# A minibinder for an ArsR family transcriptional regulator

The target was an ArsR family transcriptional regulator from Burkholderiaceae.

Target sequence: MSFADRVLTALRADSQAMMTDLQLAKALGNADASKLSHHLLLLQDSGLVAKTATSGWRLTWAGHDRAEARSVA

Starting binder sequence: SLNRPVTEAERALLVRAVAELVRRRLAGERVDPKEVFVRLYREEGLGSEREARDVARHAFDGDLAEEFYSLYRELRAAA

Predicted structure:
């Protein structure tokens, strides 16, 4: 599973489907902040995540679809 | 982002859009919920395409995305 897919999966698994950068880093085994930020920006550009009004990240509809495809229904 | 609450009419139409999405995806179609909603919004005469797209983004990619994706999962499981 790619790092990008691990980010989407972490967001999908959260009960509110929203996480800050710090929460995501922690969920990904204390992932490197620079690497995580880079991937979040790429995911945002691809329309798979969006920033919340409260300074976190959430899955878009396409992001949910992608994360579910990876999780095997 | 939408700078007002979603109206009751818009919410009802969002629910209809999700229900249609479930049916069409189970039938094998590749369908975008925003495009389903935009079509329904305009068919109902609720407003312009721009207004429809603002509501759709708010609902499916914004503050309501988790709510409507949860509804989508629920309806898909019940089908």
């Amino acid at each position: 599973m790619s790092f990008a897919d691990r980010v989407l999966t972490a967001l999908r698994a959260d009960s509110q489907a929203m996480m800050t950068d710090l929460q995501l880093a922690k969920a990904l085994g204390n992932a490197d902040a620079s690497k995580l930020s880079h991937h979040l920006l790429l995911l945002q550009d691809s329309g798979l995540v969006a920033k919340t009004a409260t300074s976190g990240w959430r899955l878009t509809w396409a992001g949910h679809d992608r994360a579910e495809a990876r999780s095997v229904a | 982002s939408l700078n007002r609450p979603v109206t009751e009419a818009e919410r009802a139409l969002l629910v209809r859009a999700v229900a249609e999405l479930v049916r069409r995806r189970l039938a094998g179609e590749r369908v975008d919920p925003k495009e389903v909603f935009v079509r329904l919004y305009r068919e109902e005469g609720l407003g312009s395409e721009r207004e429809a797209r603002d509501v759709a983004r708010h609902a499916f990619d914004g503050d309501l995305a988790e709510e409507f994706y949860s509804l989508y999962r629920e309806l898909r499981a019940a089908a």

All structures and binding outcomes described here were computed, not measured.

## The contacts with target R58 and D65

Trial 1 made the substitution D63E in binder helix 4, where the aspartate formed a salt bridge with target R58. Carrying D63E, the modelled complex appeared more stable than the starting one, and this variant became the best design so far. The longer glutamate only grazed R58, so the contacts did not explain the gain.

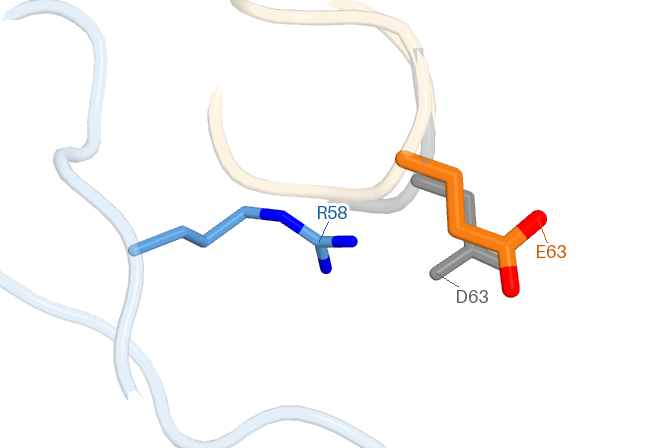
D63E beside target R58, with the old side chain in gray, the new one in orange and target residues in blue. In every panel, a dashed line is a polar contact in that particular model; the discussion ignores those that don't recur across predictions.

Trial 2 tested R25A in binder helix 1, replacing an arginine that formed a salt bridge with target D65. The predicted consequence for complex formation was a large loss. No reliable bound arrangement emerged, probably because alanine has neither the charge nor the reach to pair with D65.

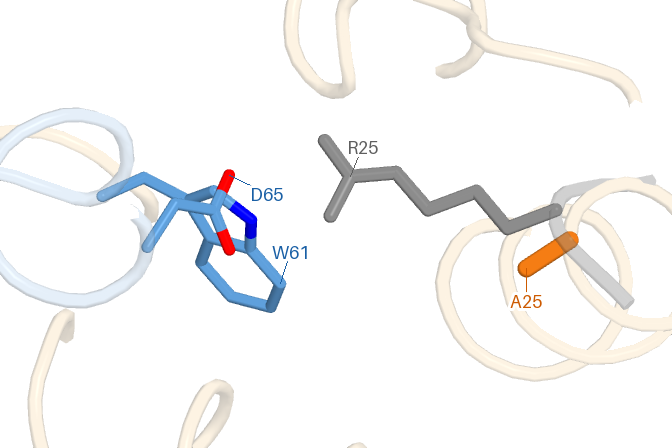
R25A laid onto the earlier design's pose, with target W61 and D65.

Trial 3 exchanged the same arginine, the partner of target D65, for lysine. What R25K produced was weaker predicted binding than in the best design so far. Lysine still formed the salt bridge, which suggested that charge supplied only part of the benefit and that arginine's longer reach or broad guanidinium group also mattered.

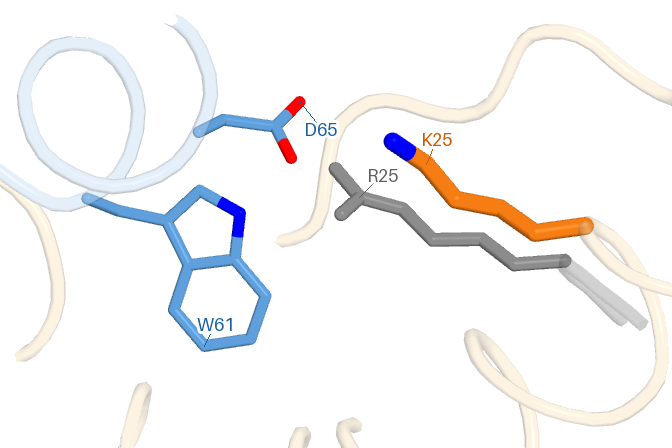
R25K with target W61 and D65.

Trial 4 put valine in place of that arginine opposite target D65. R25V was predicted to be a much worse binder than the best design so far. It could not be placed on the target with confidence, consistent with a short, uncharged side chain giving up the salt bridge.

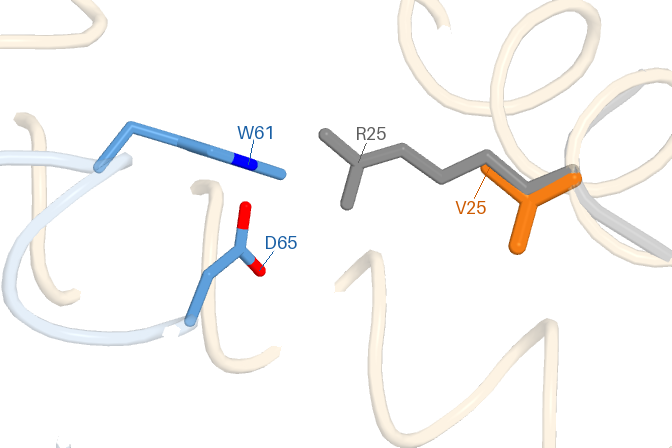
R25V superimposed on the earlier design's pose, with target W61 and D65.

## Binder helix 3 at target T60 and W61

Trial 5 introduced D61S in binder helix 3, where the aspartate rested against target T60 and hydrogen-bonded to the backbone of target W61. Upon this substitution, the complex was expected to form far less readily. Its geometry was uncertain. Serine can form hydrogen bonds, but it may have been too short to make this one.

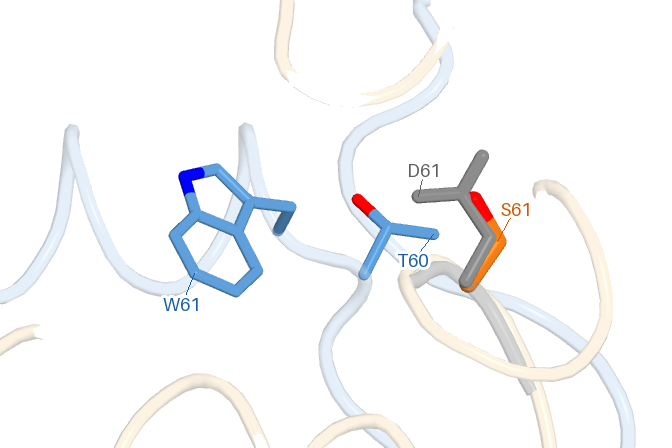
D61S laid onto the earlier design's pose, with target T60 and W61.

Trial 6 made D61R, reversing the charge of the same binder residue beside target T60 and W61. The variant's predicted binding fell far short of the best design so far, and no dependable pose was found. Arginine's side chain donates hydrogen bonds, so it probably could not replace aspartate as an acceptor for the target backbone.

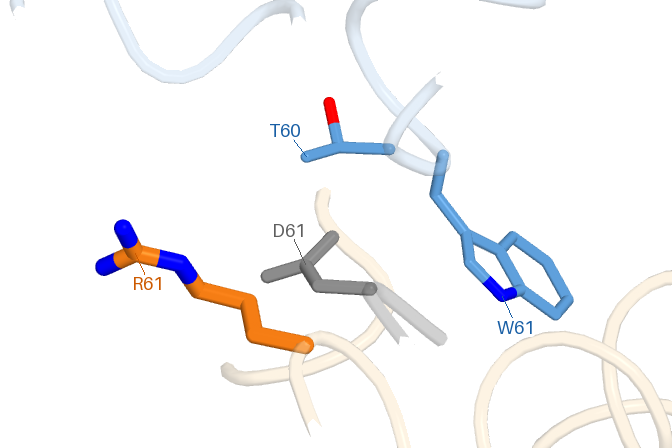
D61R with target T60 and W61.

Trial 7 changed the neighboring binder residue with F60D. The phenylalanine lay against target W61, and their backbones shared a hydrogen bond. With F60D, the modelled complex appeared far less stable, and the binder had no well-defined placement. A small, charged side chain was likely a poor cover for the tryptophan ring.

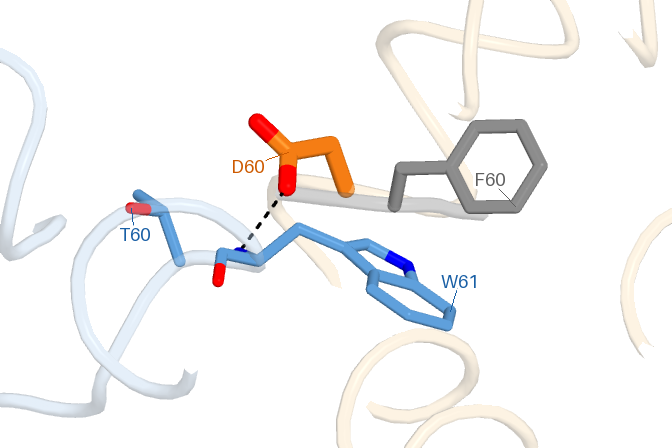
F60D with target T60 and W61.

## Along the target helix from W61 to E68

Trial 8 tested R73N in binder helix 4. The arginine formed a salt bridge with target E68 but also sat near the positively charged target R12. The computed effect on complex formation was a large loss, with no trustworthy pose. The attraction to E68 had apparently outweighed any repulsion from R12.

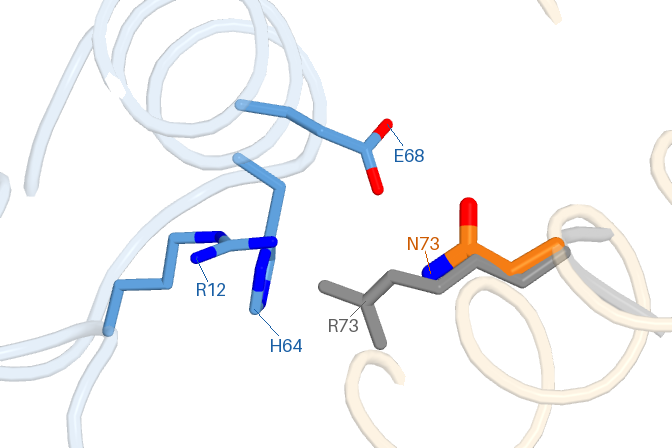
R73N superimposed on the earlier design's pose, with target R12, H64 and E68.

Trial 9 made P33Y in binder helix 2, where the proline touched target W61. The substitution produced weaker predicted binding. Tyrosine kept that contact and added a hydrogen bond to the backbone of target A62, so the contacts alone did not account for the loss. Proline's compact, rigid ring may have suited the site better.

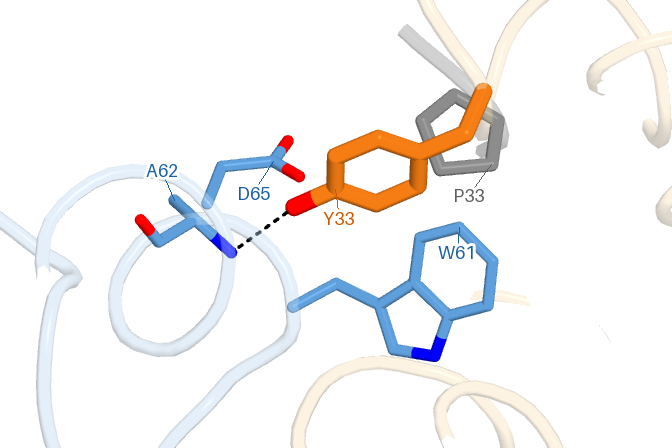
P33Y with target W61, A62 and D65.

Trial 10 introduced Y69V in binder helix 4. The tyrosine lay across target W61, H64, D65 and E68 and hydrogen-bonded to the last two. Y69V was expected to be a much worse binder than the best design so far. No convincing complex emerged, plausibly because valine could neither span that surface nor supply a polar tip.

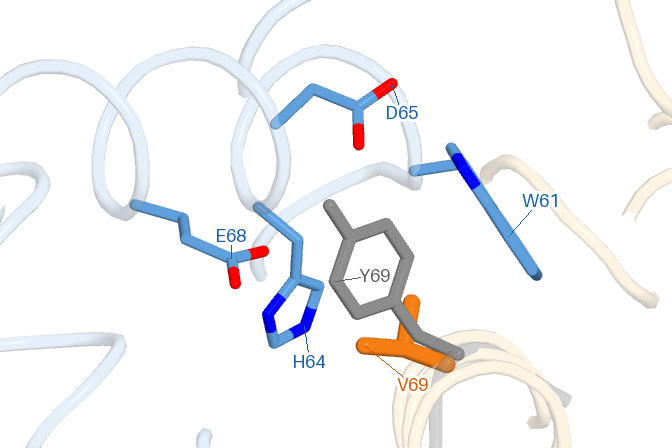
Y69V with target W61, H64, D65 and E68.

Trial 11 made Y72V one turn along the same binder helix, replacing a tyrosine that leaned on target W61. Upon Y72V, the complex was predicted to form far less readily. The binder's position was left unresolved, suggesting that the large ring had helped to enclose the tryptophan.

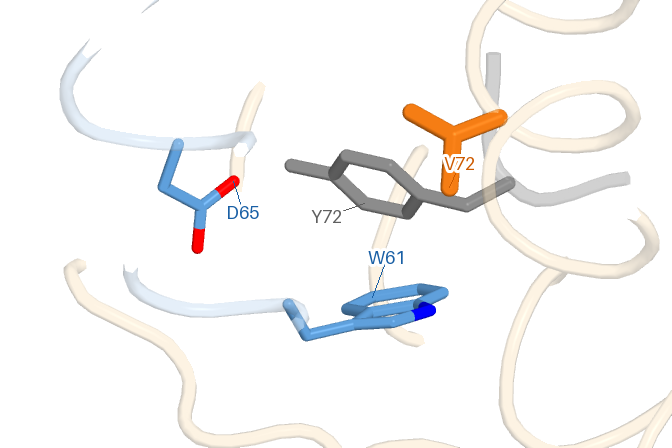
Y72V with target W61 and D65.

Trial 12 tested F68R in binder helix 4, where the phenylalanine made only glancing contact with target W61. In predicted binding, the variant underperformed the best design so far. The new arginine packed against W61, while target E68 gained packing from binder R73 and lost its hydrogen bond with binder Y69. Placing a charge in largely nonpolar surroundings may have been costly.

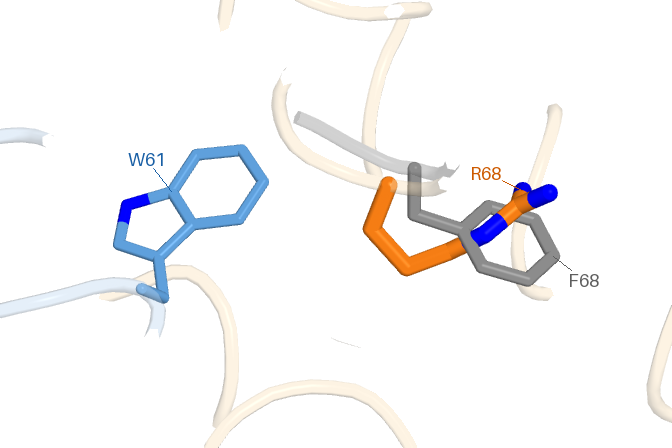
F68R with target W61.

Trial 13 returned to the binder tyrosine spanning target W61, H64, D65 and E68, with Y69N. Carrying this substitution, the modelled complex appeared far less stable than that of the best design so far. It had no reliable geometry, suggesting that a polar group without the ring's reach and surface was insufficient.

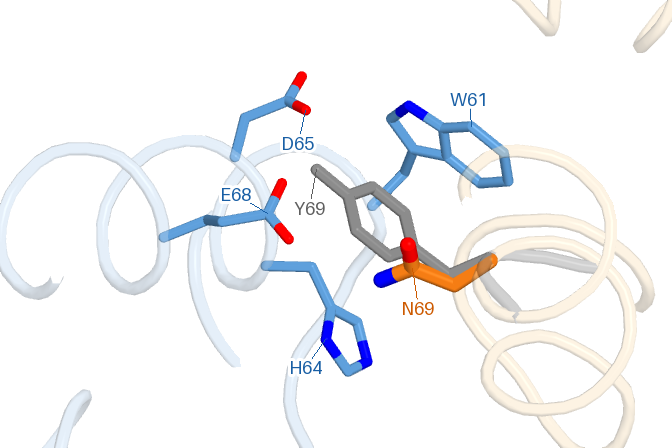
Y69N laid onto the earlier design's pose, with target W61, H64, D65 and E68.

Trial 14 made F68L, again replacing the binder phenylalanine that brushed target W61. The predicted consequence for complex formation was a gain, and F68L joined D63E in the best design so far. Leucine packed against W61, while binder Y69 lost its hydrogen bond to target E68. Arginine had caused both changes too, so the advantage probably lay in leucine's compact, nonpolar fit.

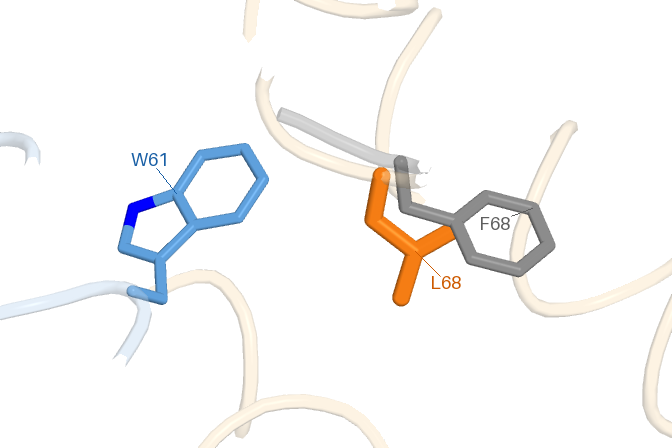
F68L with target W61.

Trial 15 removed a hydroxyl with Y69F. Binder Y69 still touched target W61, H64, D65 and E68, and hydrogen-bonded to D65. What Y69F produced was weaker computed binding. The ring kept its packing, but the hydrogen bond disappeared, and binder R73 went from a salt bridge with target E68 to simple contact. Either polar loss could have contributed.

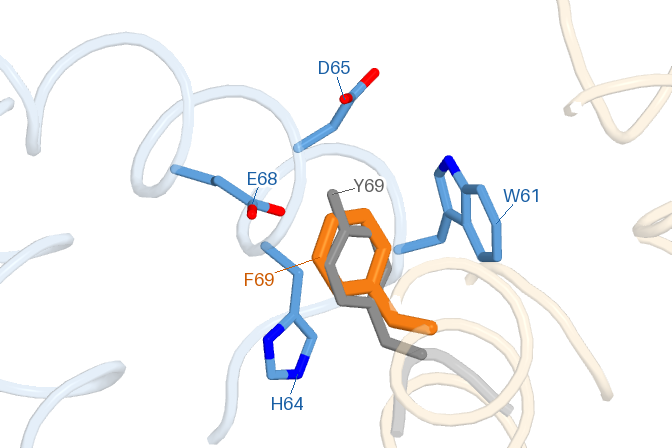
Y69F with target W61, H64, D65 and E68.

Trial 16 made Y69W, enlarging the binder residue that hydrogen-bonded to target D65. The prediction was a much worse binder than the best design so far. Tryptophan touched the same target residues but lacked that bond. Phenylalanine had lacked it too and suffered less, so the bulkier ring probably also fitted poorly.

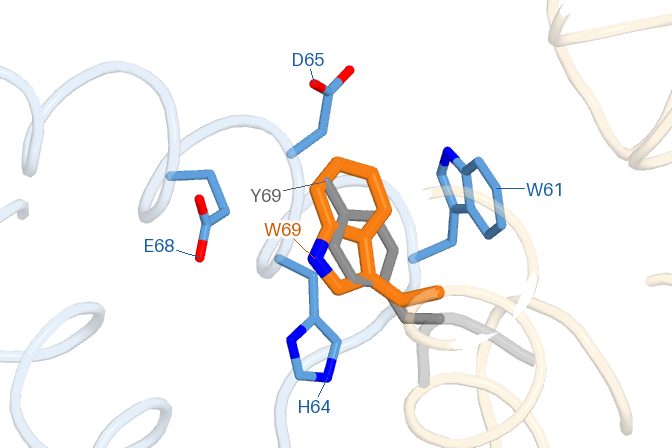
Y69W with target W61, H64, D65 and E68.

## Target R58 and the loop from S15 to A17

Trial 17 tested E63F in binder helix 4. In the best design so far, the glutamate's backbone hydrogen-bonded to target R58. Upon E63F, the complex was expected to form about as readily, and glutamate was retained. Phenylalanine preserved the bond, which likely depended little on the side chain.

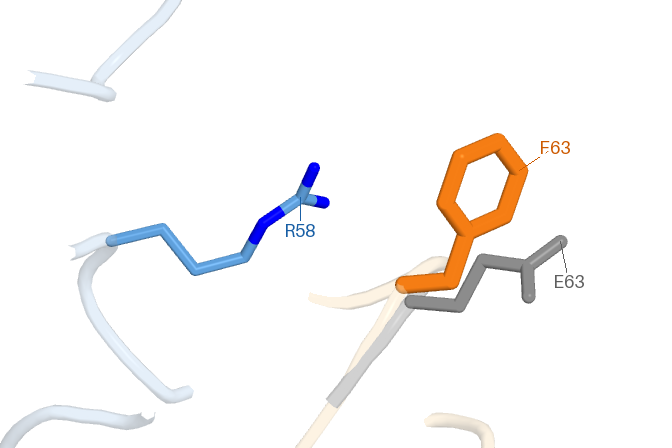
E63F with target R58.

Trial 18 introduced E66H in binder helix 4, where the glutamate rested against target A17. The variant's predicted binding far outperformed the best design so far, and the substitution was kept. Histidine maintained the A17 contact, added packing against target Q16 and hydrogen-bonded to the backbone of target S15. Its ring offers both a flat surface and a hydrogen-bond donor, which probably suited this loop better than a carboxylate.

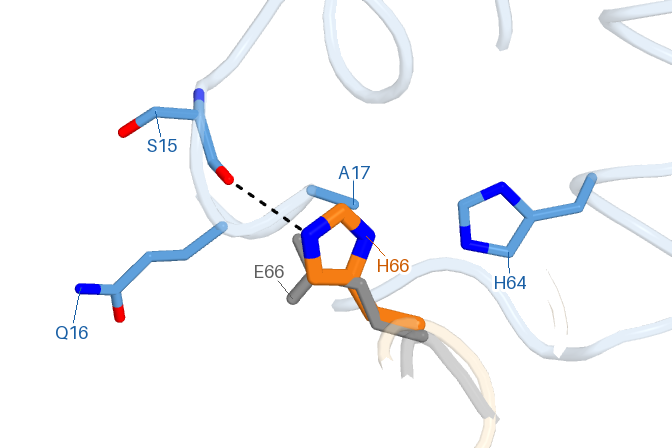
E66H with target S15, Q16, A17 and H64.

## The interface as a whole

The best design overall combined D63E, E66H and F68L. It had a confidently modelled interface and was predicted to bind far better than the starting design.

Final binder sequence: SLNRPVTEAERALLVRAVAELVRRRLAGERVDPKEVFVRLYREEGLGSEREARDVARHAFDGELAHELYSLYRELRAAA

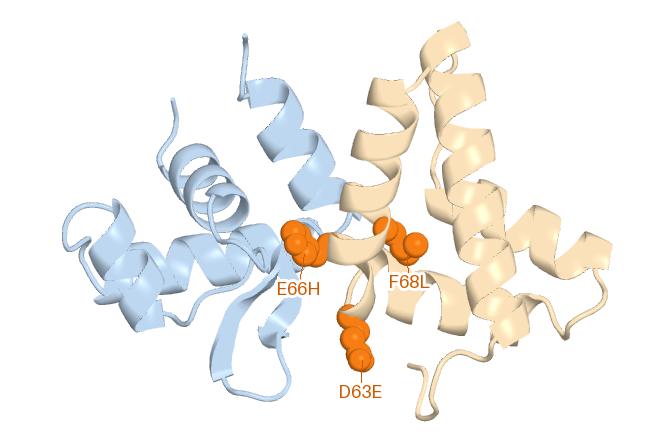
The final complex, with the target in pale blue, the binder in pale orange and the side chains that differ from the start as orange spheres.

The predictions favored a largely nonpolar enclosure for target W61, built from binder V18, L21, P33, F60, L68, Y69 and Y72. Among the residues tried, they preferred aromatic rings at binder positions 60 and 72, proline at 33 and leucine at 68. Position 69 called for tyrosine, which combined broad packing with a hydrogen bond to target D65.

Around this center, they favored arginines at binder positions 25 and 73, paired with target D65 and E68 respectively, and histidine at 66 against the target loop from S15 to A17. Aspartate was preferred at binder position 61, although it was not among the final model's contacts. Binder position 63 ended up interacting through its backbone and accepted glutamate or phenylalanine about equally.

The changes to avoid, according to the predictions, were shrinking the aromatic side chains at binder positions 60, 69 and 72, enlarging those at 33 or 69, putting charge at 60 or 68, and trading the arginines at 25 or 73 for short, neutral residues.